# Mutating a minibinder against a bacterial response regulatory domain-containing protein

The target is a response regulatory domain-containing protein from bacteria.

Target sequence: MRIALLEDDPFQSEVIVQILSQSGHDVVTYTDGSTLLRMLGRSSYDMLILDWHTPGMLGIDVLSVVRSRHKDVLPVLFVTAEEGEKSLVRALTHGADDYIAKPFRIAELRARVDALLRRAYPIPYGRLPFAVGPYHFNPQRQQVTLHGEPVTLTGIEFQLALLLFSNVGRTLSRDHIFGQVWGRNSSEYTRTIDSHVSRIRMKLNVEPVNEVRLVAVYKHGYRVDHLRPADDMNALSDMDAAFYST

Starting binder sequence: MRKKIKLTKKERKRWEKHMEELAKYVKEDPFVAVKAIKKLLKRNPKFTVIFLSLYQYESGDTENLEVSFTDEDLDEFVKEFKKEYKKEKEKQ

Backbone model:
Amino acid sequence: MRIALLEDDPFQSEVIVQILSQSGHDVVTYTDGSTLLRMLGRSSYDMLILDWHTPGMLGIDVLSVVRSRHKDVLPVLFVTAEEGEKSLVRALTHGADDYIAKPFRIAELRARVDALLRRAYPIPYGRLPFAVGPYHFNPQRQQVTLHGEPVTLTGIEFQLALLLFSNVGRTLSRDHIFGQVWGRNSSEYTRTIDSHVSRIRMKLNVEPVNEVRLVAVYKHGYRVDHLRPADDMNALSDMDAAFYST
Amino acid sequence: MRKKIKLTKKERKRWEKHMEELAKYVKEDPFVAVKAIKKLLKRNPKFTVIFLSLYQYESGDTENLEVSFTDEDLDEFVKEFKKEYKKEKEKQ
């Protein structure tokens, strides 16, 4: 998962980076809220970790801007010195998903980050590992391999890839994709679908050489095709293609 | 190496001595100390376990402490940190 961390104390920042990197997360650090907000417009993150007190823009102000733009899509964990009930109540009422008090235990930070990510990016219950050509998906571990090599995806990228590769040969509408992957009605994320599709196309090397094609179906949505037919899959793919022609 | 073993009395004294010394560097210049730690951990990833174990001990979370390194590894970590801190301090 890709996590943005707002923390101006360099020691606390490095402790958090090392804890979460051991869990396989990619942590990008910021020391001021204005820079973080600028980068949210240019980079995709799966989660924010905000310290309440940072120079310039406070963590609570960052949260307010994030919630006005992204609403409740992006999980937010506050890291706070215990400054009393008033600060805690303000964080929760401004839409923080959880908080952790300083000093924190390593296991506590991992557990709260895990819980927020599981809630935001759920693995579909009952989904078993599956393959499409050289692509192997493990929904429970949120992992995909291409020719046996792991491919690093963000949580949103994985859920989008999982949805498309689980529905080979079927055109999924933009509204269906948005509702399944982002779980809400936000016009802000309609344009984001195209950028995420472009990213997974690149990261998964979605090319005919890998037996797949990711198709943008004009005015409808997206489809993944499996290009190397098994005898039983050819009949299904032809029927689906004919159904969605014109 | 054994995991989830409580520190002996001798090991605790050794760790606390090193942590008091390291704390002086962090208090003196936390940004230089962190730069040194970052370079040390990037160059020697084996030291990450030591770094986090010391944080876990200092934070009071000793019941779940797992130790997978030797006293010699800890001594090396402290030595290399001091060396790197001095280099970074001279750069200013």

Every structure and binding outcome described here is a computed prediction, not a measurement.

## V34A+T48P+D61I

In the starting binder, our first working design, V34 rests against target P10 and F11. Binder T48 contacts target Q18 and Q22, hydrogen bonding to the former, and binder D61 lies against target R105. The predicted affinity conferred by V34A+T48P+D61I roughly equals that of the working design, which stays unchanged.

A34 reaches only target P10, P48 merely grazes the two glutamines, and I61 still meets target R105. Elsewhere, binder V26 and A33 take over from F51 against target F11, and binder Y55 loses a hydrogen bond. Gains may offset losses.

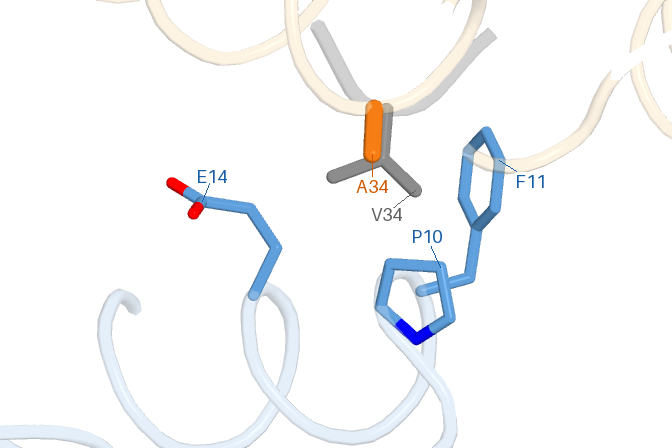
V34A near target P10, F11 and E14, with the old side chain gray, the new one orange and target residues blue. In every panel, a dashed line is a polar contact in that particular model; the description keeps to bonds found in a majority of the models.

## K38A+L52M+Y55W

Binder K38 touches target E14, and binder L52 touches target Q18, I19 and Q22. Binder Y55 sits against target V15 and I106 and hydrogen bonds to the backbone of target F104. Built from the working design, the K38A+L52M+Y55W mutant is predicted to be a far weaker binder and is set aside.

It cannot be placed reliably on the target, so its contacts are unknown and no single mutation can be blamed.

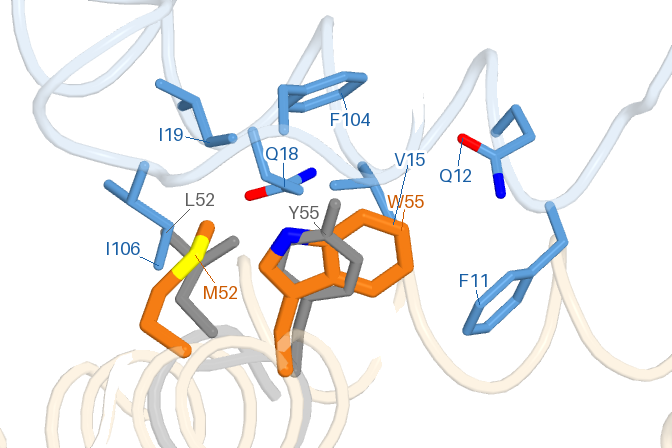
Y55W and L52M with target F11, V15, Q18, I19, F104 and I106.

## L52S

Binder L52, in helix 3, lies across target Q18, I19 and Q22. Once L52S is introduced, the design becomes a weaker binder in the prediction, so leucine stays.

The mutant's bound position is uncertain. Small, polar serine probably cannot cover the hydrophobic target I19 as leucine does.

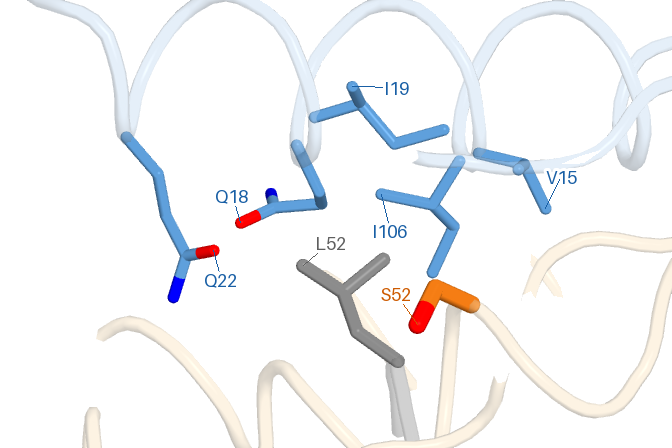
L52S laid onto the earlier design's pose, with target V15, Q18, I19, Q22 and I106.

## F51H

Binder F51, also in helix 3, spans F11, E14, V15 and Q18 along a target helix. F51H seems to diminish predicted affinity sharply and is dropped.

No trustworthy complex emerges. Histidine keeps a ring but is smaller and more polar, likely a poor match for target F11 and V15.

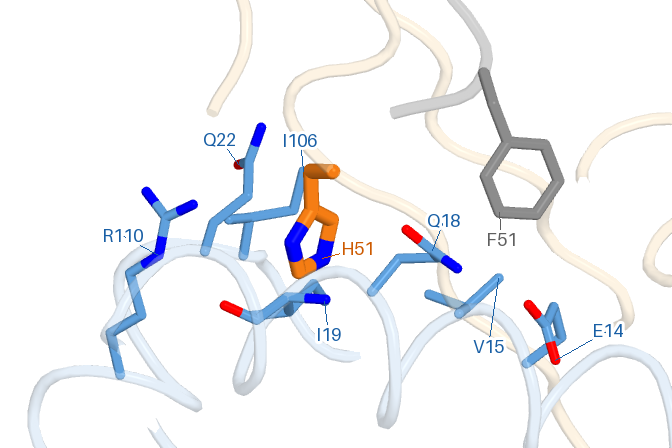
F51H laid onto the earlier design's pose, near target E14, V15, Q18 and I19.

## P30V

Binder P30, in helix 2, only brushes target P10. The computed affinity conferred by P30V trails that of the working design by a wide margin, and proline is retained.

The mutant has no dependable placement, and so faint an original contact does not explain the loss. Branched valine may fit poorly here or alter the local backbone.

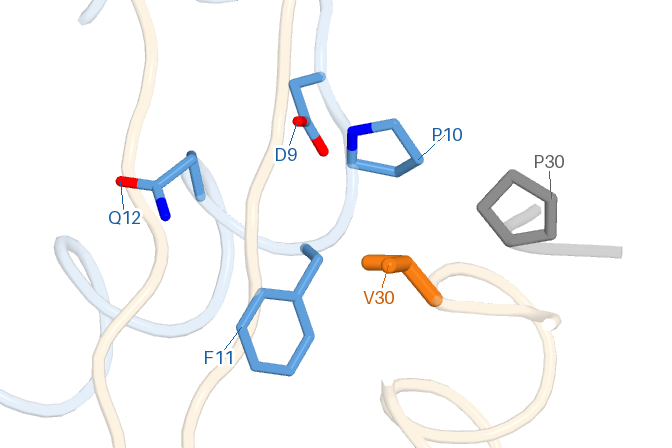
P30V laid onto the earlier design's pose, with target D9, P10, F11 and Q12.

## F31N

Next along helix 2, binder F31 leans on target P10. The F31N mutant is predicted to be neither stronger nor weaker toward the target, and the working design keeps F31.

N31 hardly reaches target P10, suggesting that the aromatic contact contributes little.

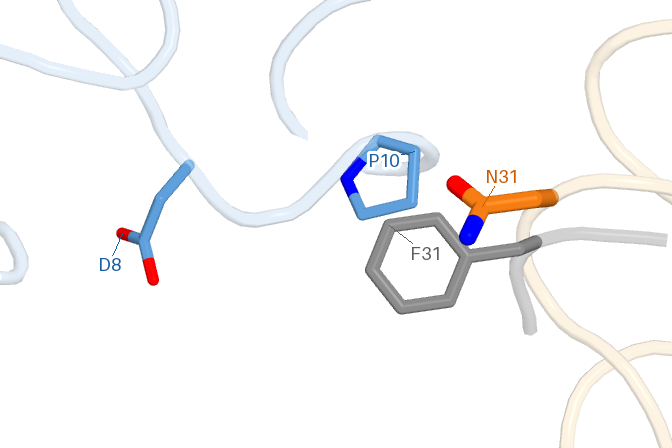
F31N beside target D8 and P10.

## Y55R

Binder Y55, in helix 3, contacts target V15 and I106 and hydrogen bonds to the target F104 backbone. With Y55R introduced, modelled binding becomes far weaker, and the mutation is discarded.

The prediction leaves the binding mode unresolved. Arginine can donate hydrogen bonds, but its flexible, charged side chain probably cannot replace a ring on this hydrophobic patch.

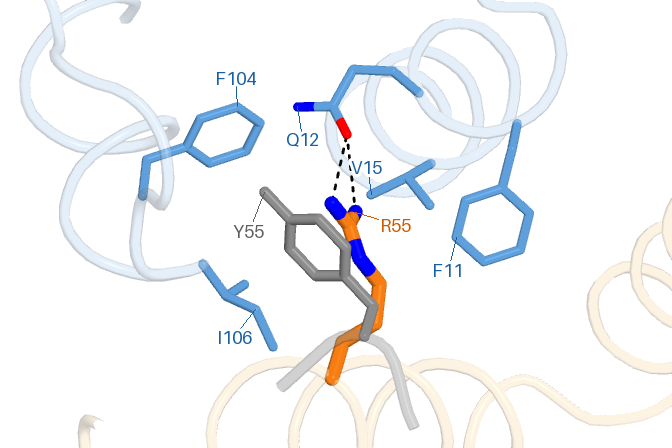
Y55R with target F11, Q12, V15, F104 and I106.

## K38G

Binder K38, in helix 2, lies alongside target E14. K38G seems to diminish computed affinity greatly, so lysine remains.

There is no reliable complex to inspect. Glycine removes a positive side chain beside an acidic one and tends to destabilize helices, and either effect could matter.

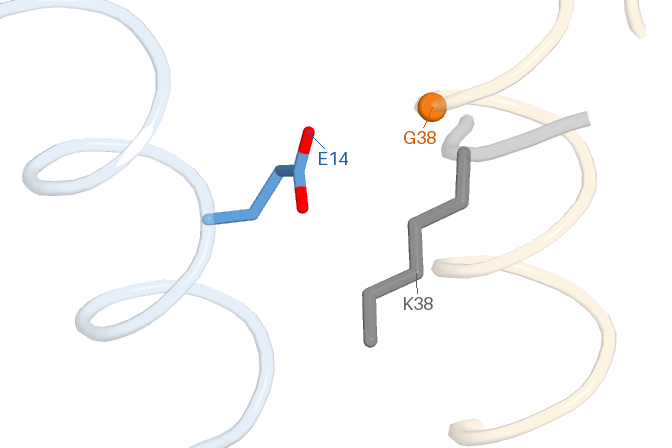
K38G beside target E14.

## F31Q

This mutation puts glutamine in place of the binder ring that touches target P10. The expected affinity conferred by F31Q about equals that of the working design, and it is not adopted.

Q31 maintains the contact with target P10, while binder L52 loses target Q22. With both asparagine and glutamine tolerated, position 31 appears not to need a ring.

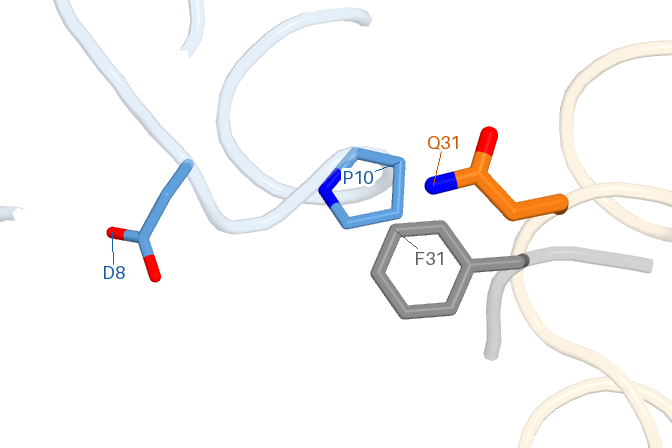
F31Q beside target D8 and P10.

## P30K+V34L+D61E

Binder P30 skims target P10, binder V34 touches target P10 and F11, and binder D61, in a loop, meets target R105. Built from the working design, P30K+V34L+D61E is predicted to be by far the stronger binder. It becomes the working design.

K30 forms a salt bridge with target D9 and lies against target P10 and F11. L34 contacts target P10 and E14, and E61 forms a salt bridge with target R105. Binder L52 also gains target V15 while losing Q22, and binder Q56 reaches target I106.

The charge pairs plausibly anchor the binder to separate target loops, with lysine offering reach and charge that valine lacked at position 30. This mutant alone cannot apportion the credit.

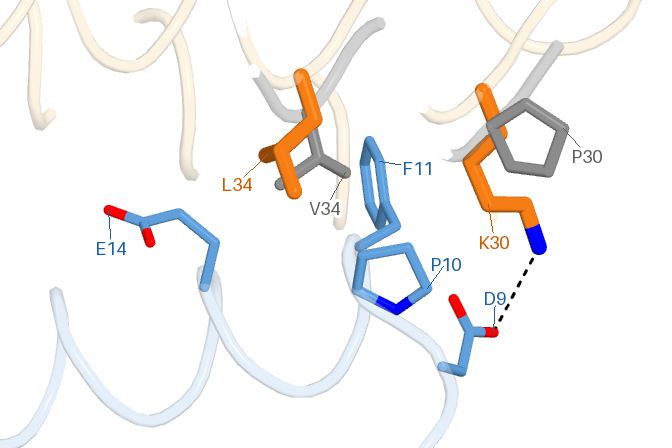
V34L and P30K with target D9, P10, F11 and E14.

## E61D

Binder E61, now paired with target R105, returns to aspartate. Once E61D is introduced, the design is expected to become a much weaker binder, so E61 is kept.

The mutant cannot be positioned with confidence. Aspartate has the same charge but is one methylene shorter, so reach probably matters. The starting design accommodates D61, however, and the size of this penalty may depend on having K30 and L34.

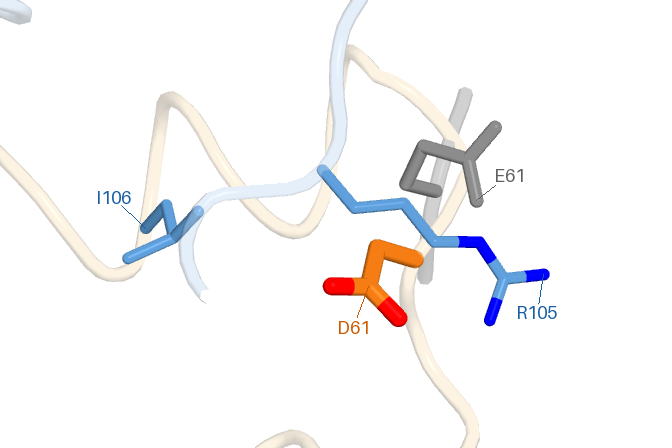
E61D with target R105 and I106.

## V49D

Binder V49, in helix 3, makes only glancing contact with target Q22. V49D seems to enhance predicted affinity and joins the working design.

D49 hydrogen bonds to target Q22. The likely benefit is that a carboxylate can accept a hydrogen bond from the glutamine amide, which valine's side chain cannot.

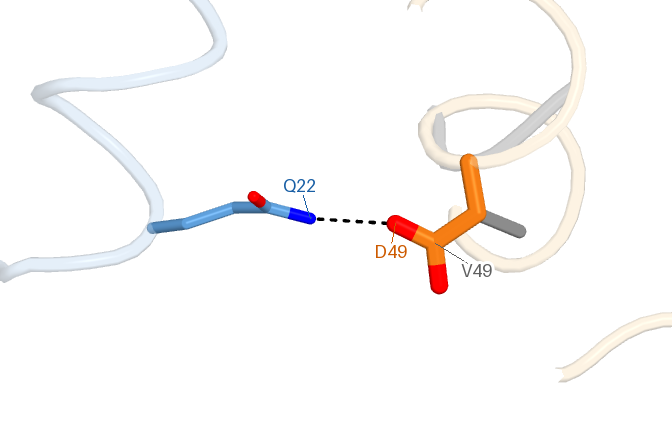
V49D beside target Q22.

## T48N

Binder T48, in helix 3, touches target Q18 and Q22 and hydrogen bonds to Q18. The modelled affinity conferred by T48N trails that of the working design, so threonine stays.

N48 keeps both contacts and hydrogen bonds to both glutamines, so the contacts do not explain the decline. An extra hydrogen bond does not guarantee a better design.

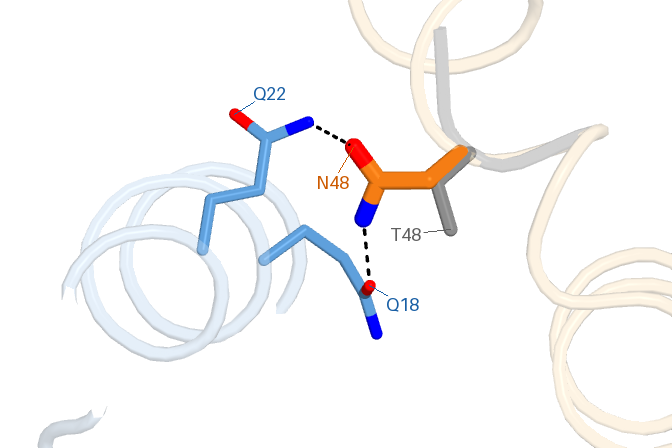
T48N with target Q18 and Q22.

## L52M+L54Y+Q56N

In helix 3, binder L52 now nestles against target V15, I19 and I106. Binder L54 touches target F11, and binder Q56 touches target I106. The L52M+L54Y+Q56N mutant is computed to bind far more weakly than the working design and is set aside.

M52 trades target V15 for Q18, Y54 stays on target F11, and N56 scarcely reaches target I106. Binder I37 gains contact with target F11, but binder T48 and D49 lose their hydrogen bonds to the target. Helix 3 may sit less snugly, though the responsible mutation is not isolated.

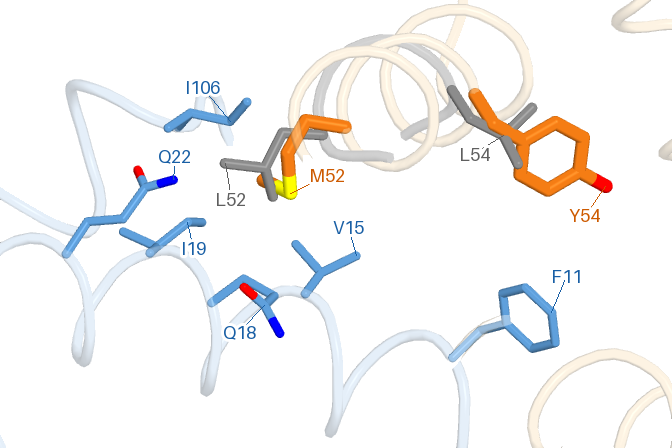
L52M and L54Y with target F11, V15, Q18, I19, Q22 and I106.

## Y55W

Binder Y55 now fits among target F11, V15, F104 and I106, still hydrogen bonded to the F104 backbone. Once Y55W is introduced on its own, predicted binding becomes far weaker, and tyrosine is retained.

W55 instead contacts target D9 and F11, hydrogen bonding to D9. Binder F31, S59 and E61 lose their respective contacts with target P10, P103 and R105. The larger ring, which lacks tyrosine's hydroxyl, probably cannot occupy the same niche.

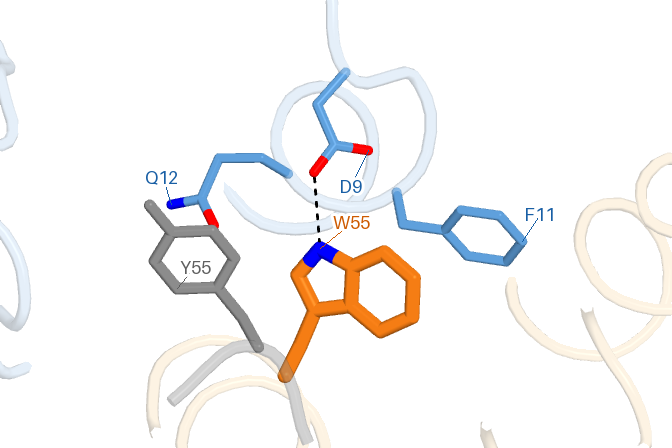
Y55W with the old binder laid onto the new pose, near target D9, F11 and Q12.

## L34V

Binder L34, which touches target P10 and E14 from helix 2, returns to valine. L34V seems to enhance modelled affinity and is carried forward.

V34 contacts target P10 and F11, and binder K30 now also nestles against target D9. The smaller side chain may let this region settle closer. The earlier triple mutant therefore probably owes its gain to its other mutations.

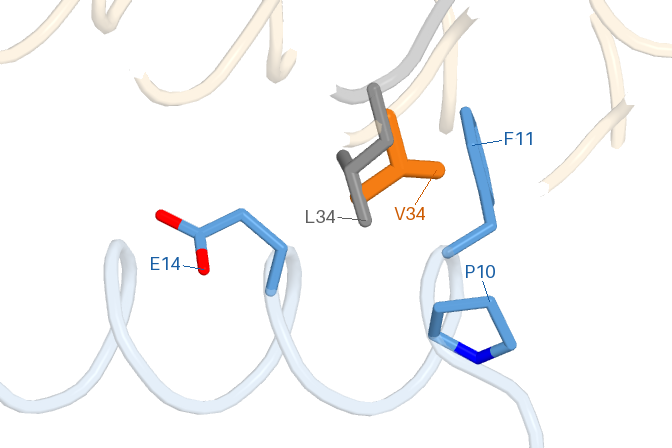
L34V with target P10, F11 and E14.

## F31Y+F51N+E61G

Binder F31 touches target P10, and binder F51 covers target F11, E14, V15 and Q18. Binder E61 rests against target R105, though the current model shows no salt bridge. The predicted affinity conferred by F31Y+F51N+E61G falls far behind that of the working design, which stands.

No credible bound arrangement is found. Earlier single mutants make the changes at 51 and 61 likelier causes than F31Y, but their effects cannot be separated here.

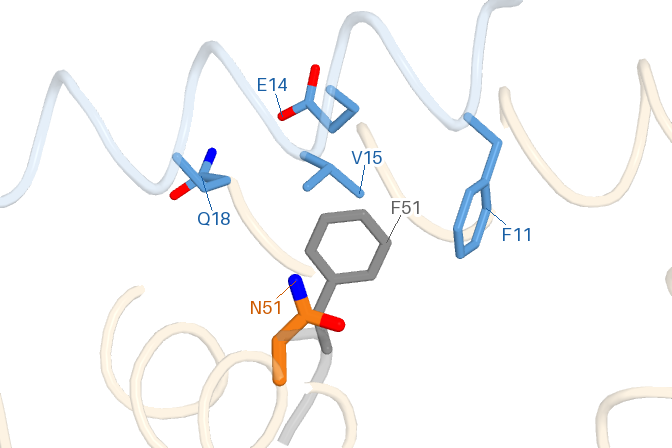
F51N laid onto the earlier design's pose, with target F11, E14, V15 and Q18.

## P30K+V49D+D61E

The best design of the series carries P30K+V49D+D61E. It has a confidently modelled interface and is predicted to bind far better than the start.

Final binder sequence: MRKKIKLTKKERKRWEKHMEELAKYVKEDKFVAVKAIKKLLKRNPKFTDIFLSLYQYESGETENLEVSFTDEDLDEFVKEFKKEYKKEKEKQ

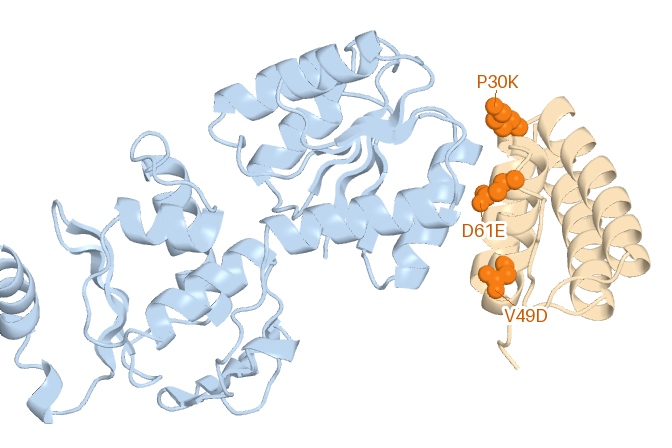
The whole final complex, with the target pale blue, the binder pale orange and side chains that differ from the start as orange spheres.

## What this target wants from a binder

The predictions favor a hydrophobic core of binder F51, L52 and Y55 over target F11, V15, I19 and I106, with the tyrosine hydrogen bonded to the target F104 backbone. Around it, they favor long, complementary charged side chains: binder K30 at target D9, binder K38 near target E14 and binder E61 near target R105. Binder T48 and D49 supply the preferred hydrogen bonds to target Q18 and Q22. Valine fares better than leucine at binder position 34, while position 31 tolerates polar amides.

The predictions argue against smaller polar residues at binder positions 51 and 52, arginine or tryptophan at 55, valine at 30, glycine at 38, asparagine at 48 and shortening E61.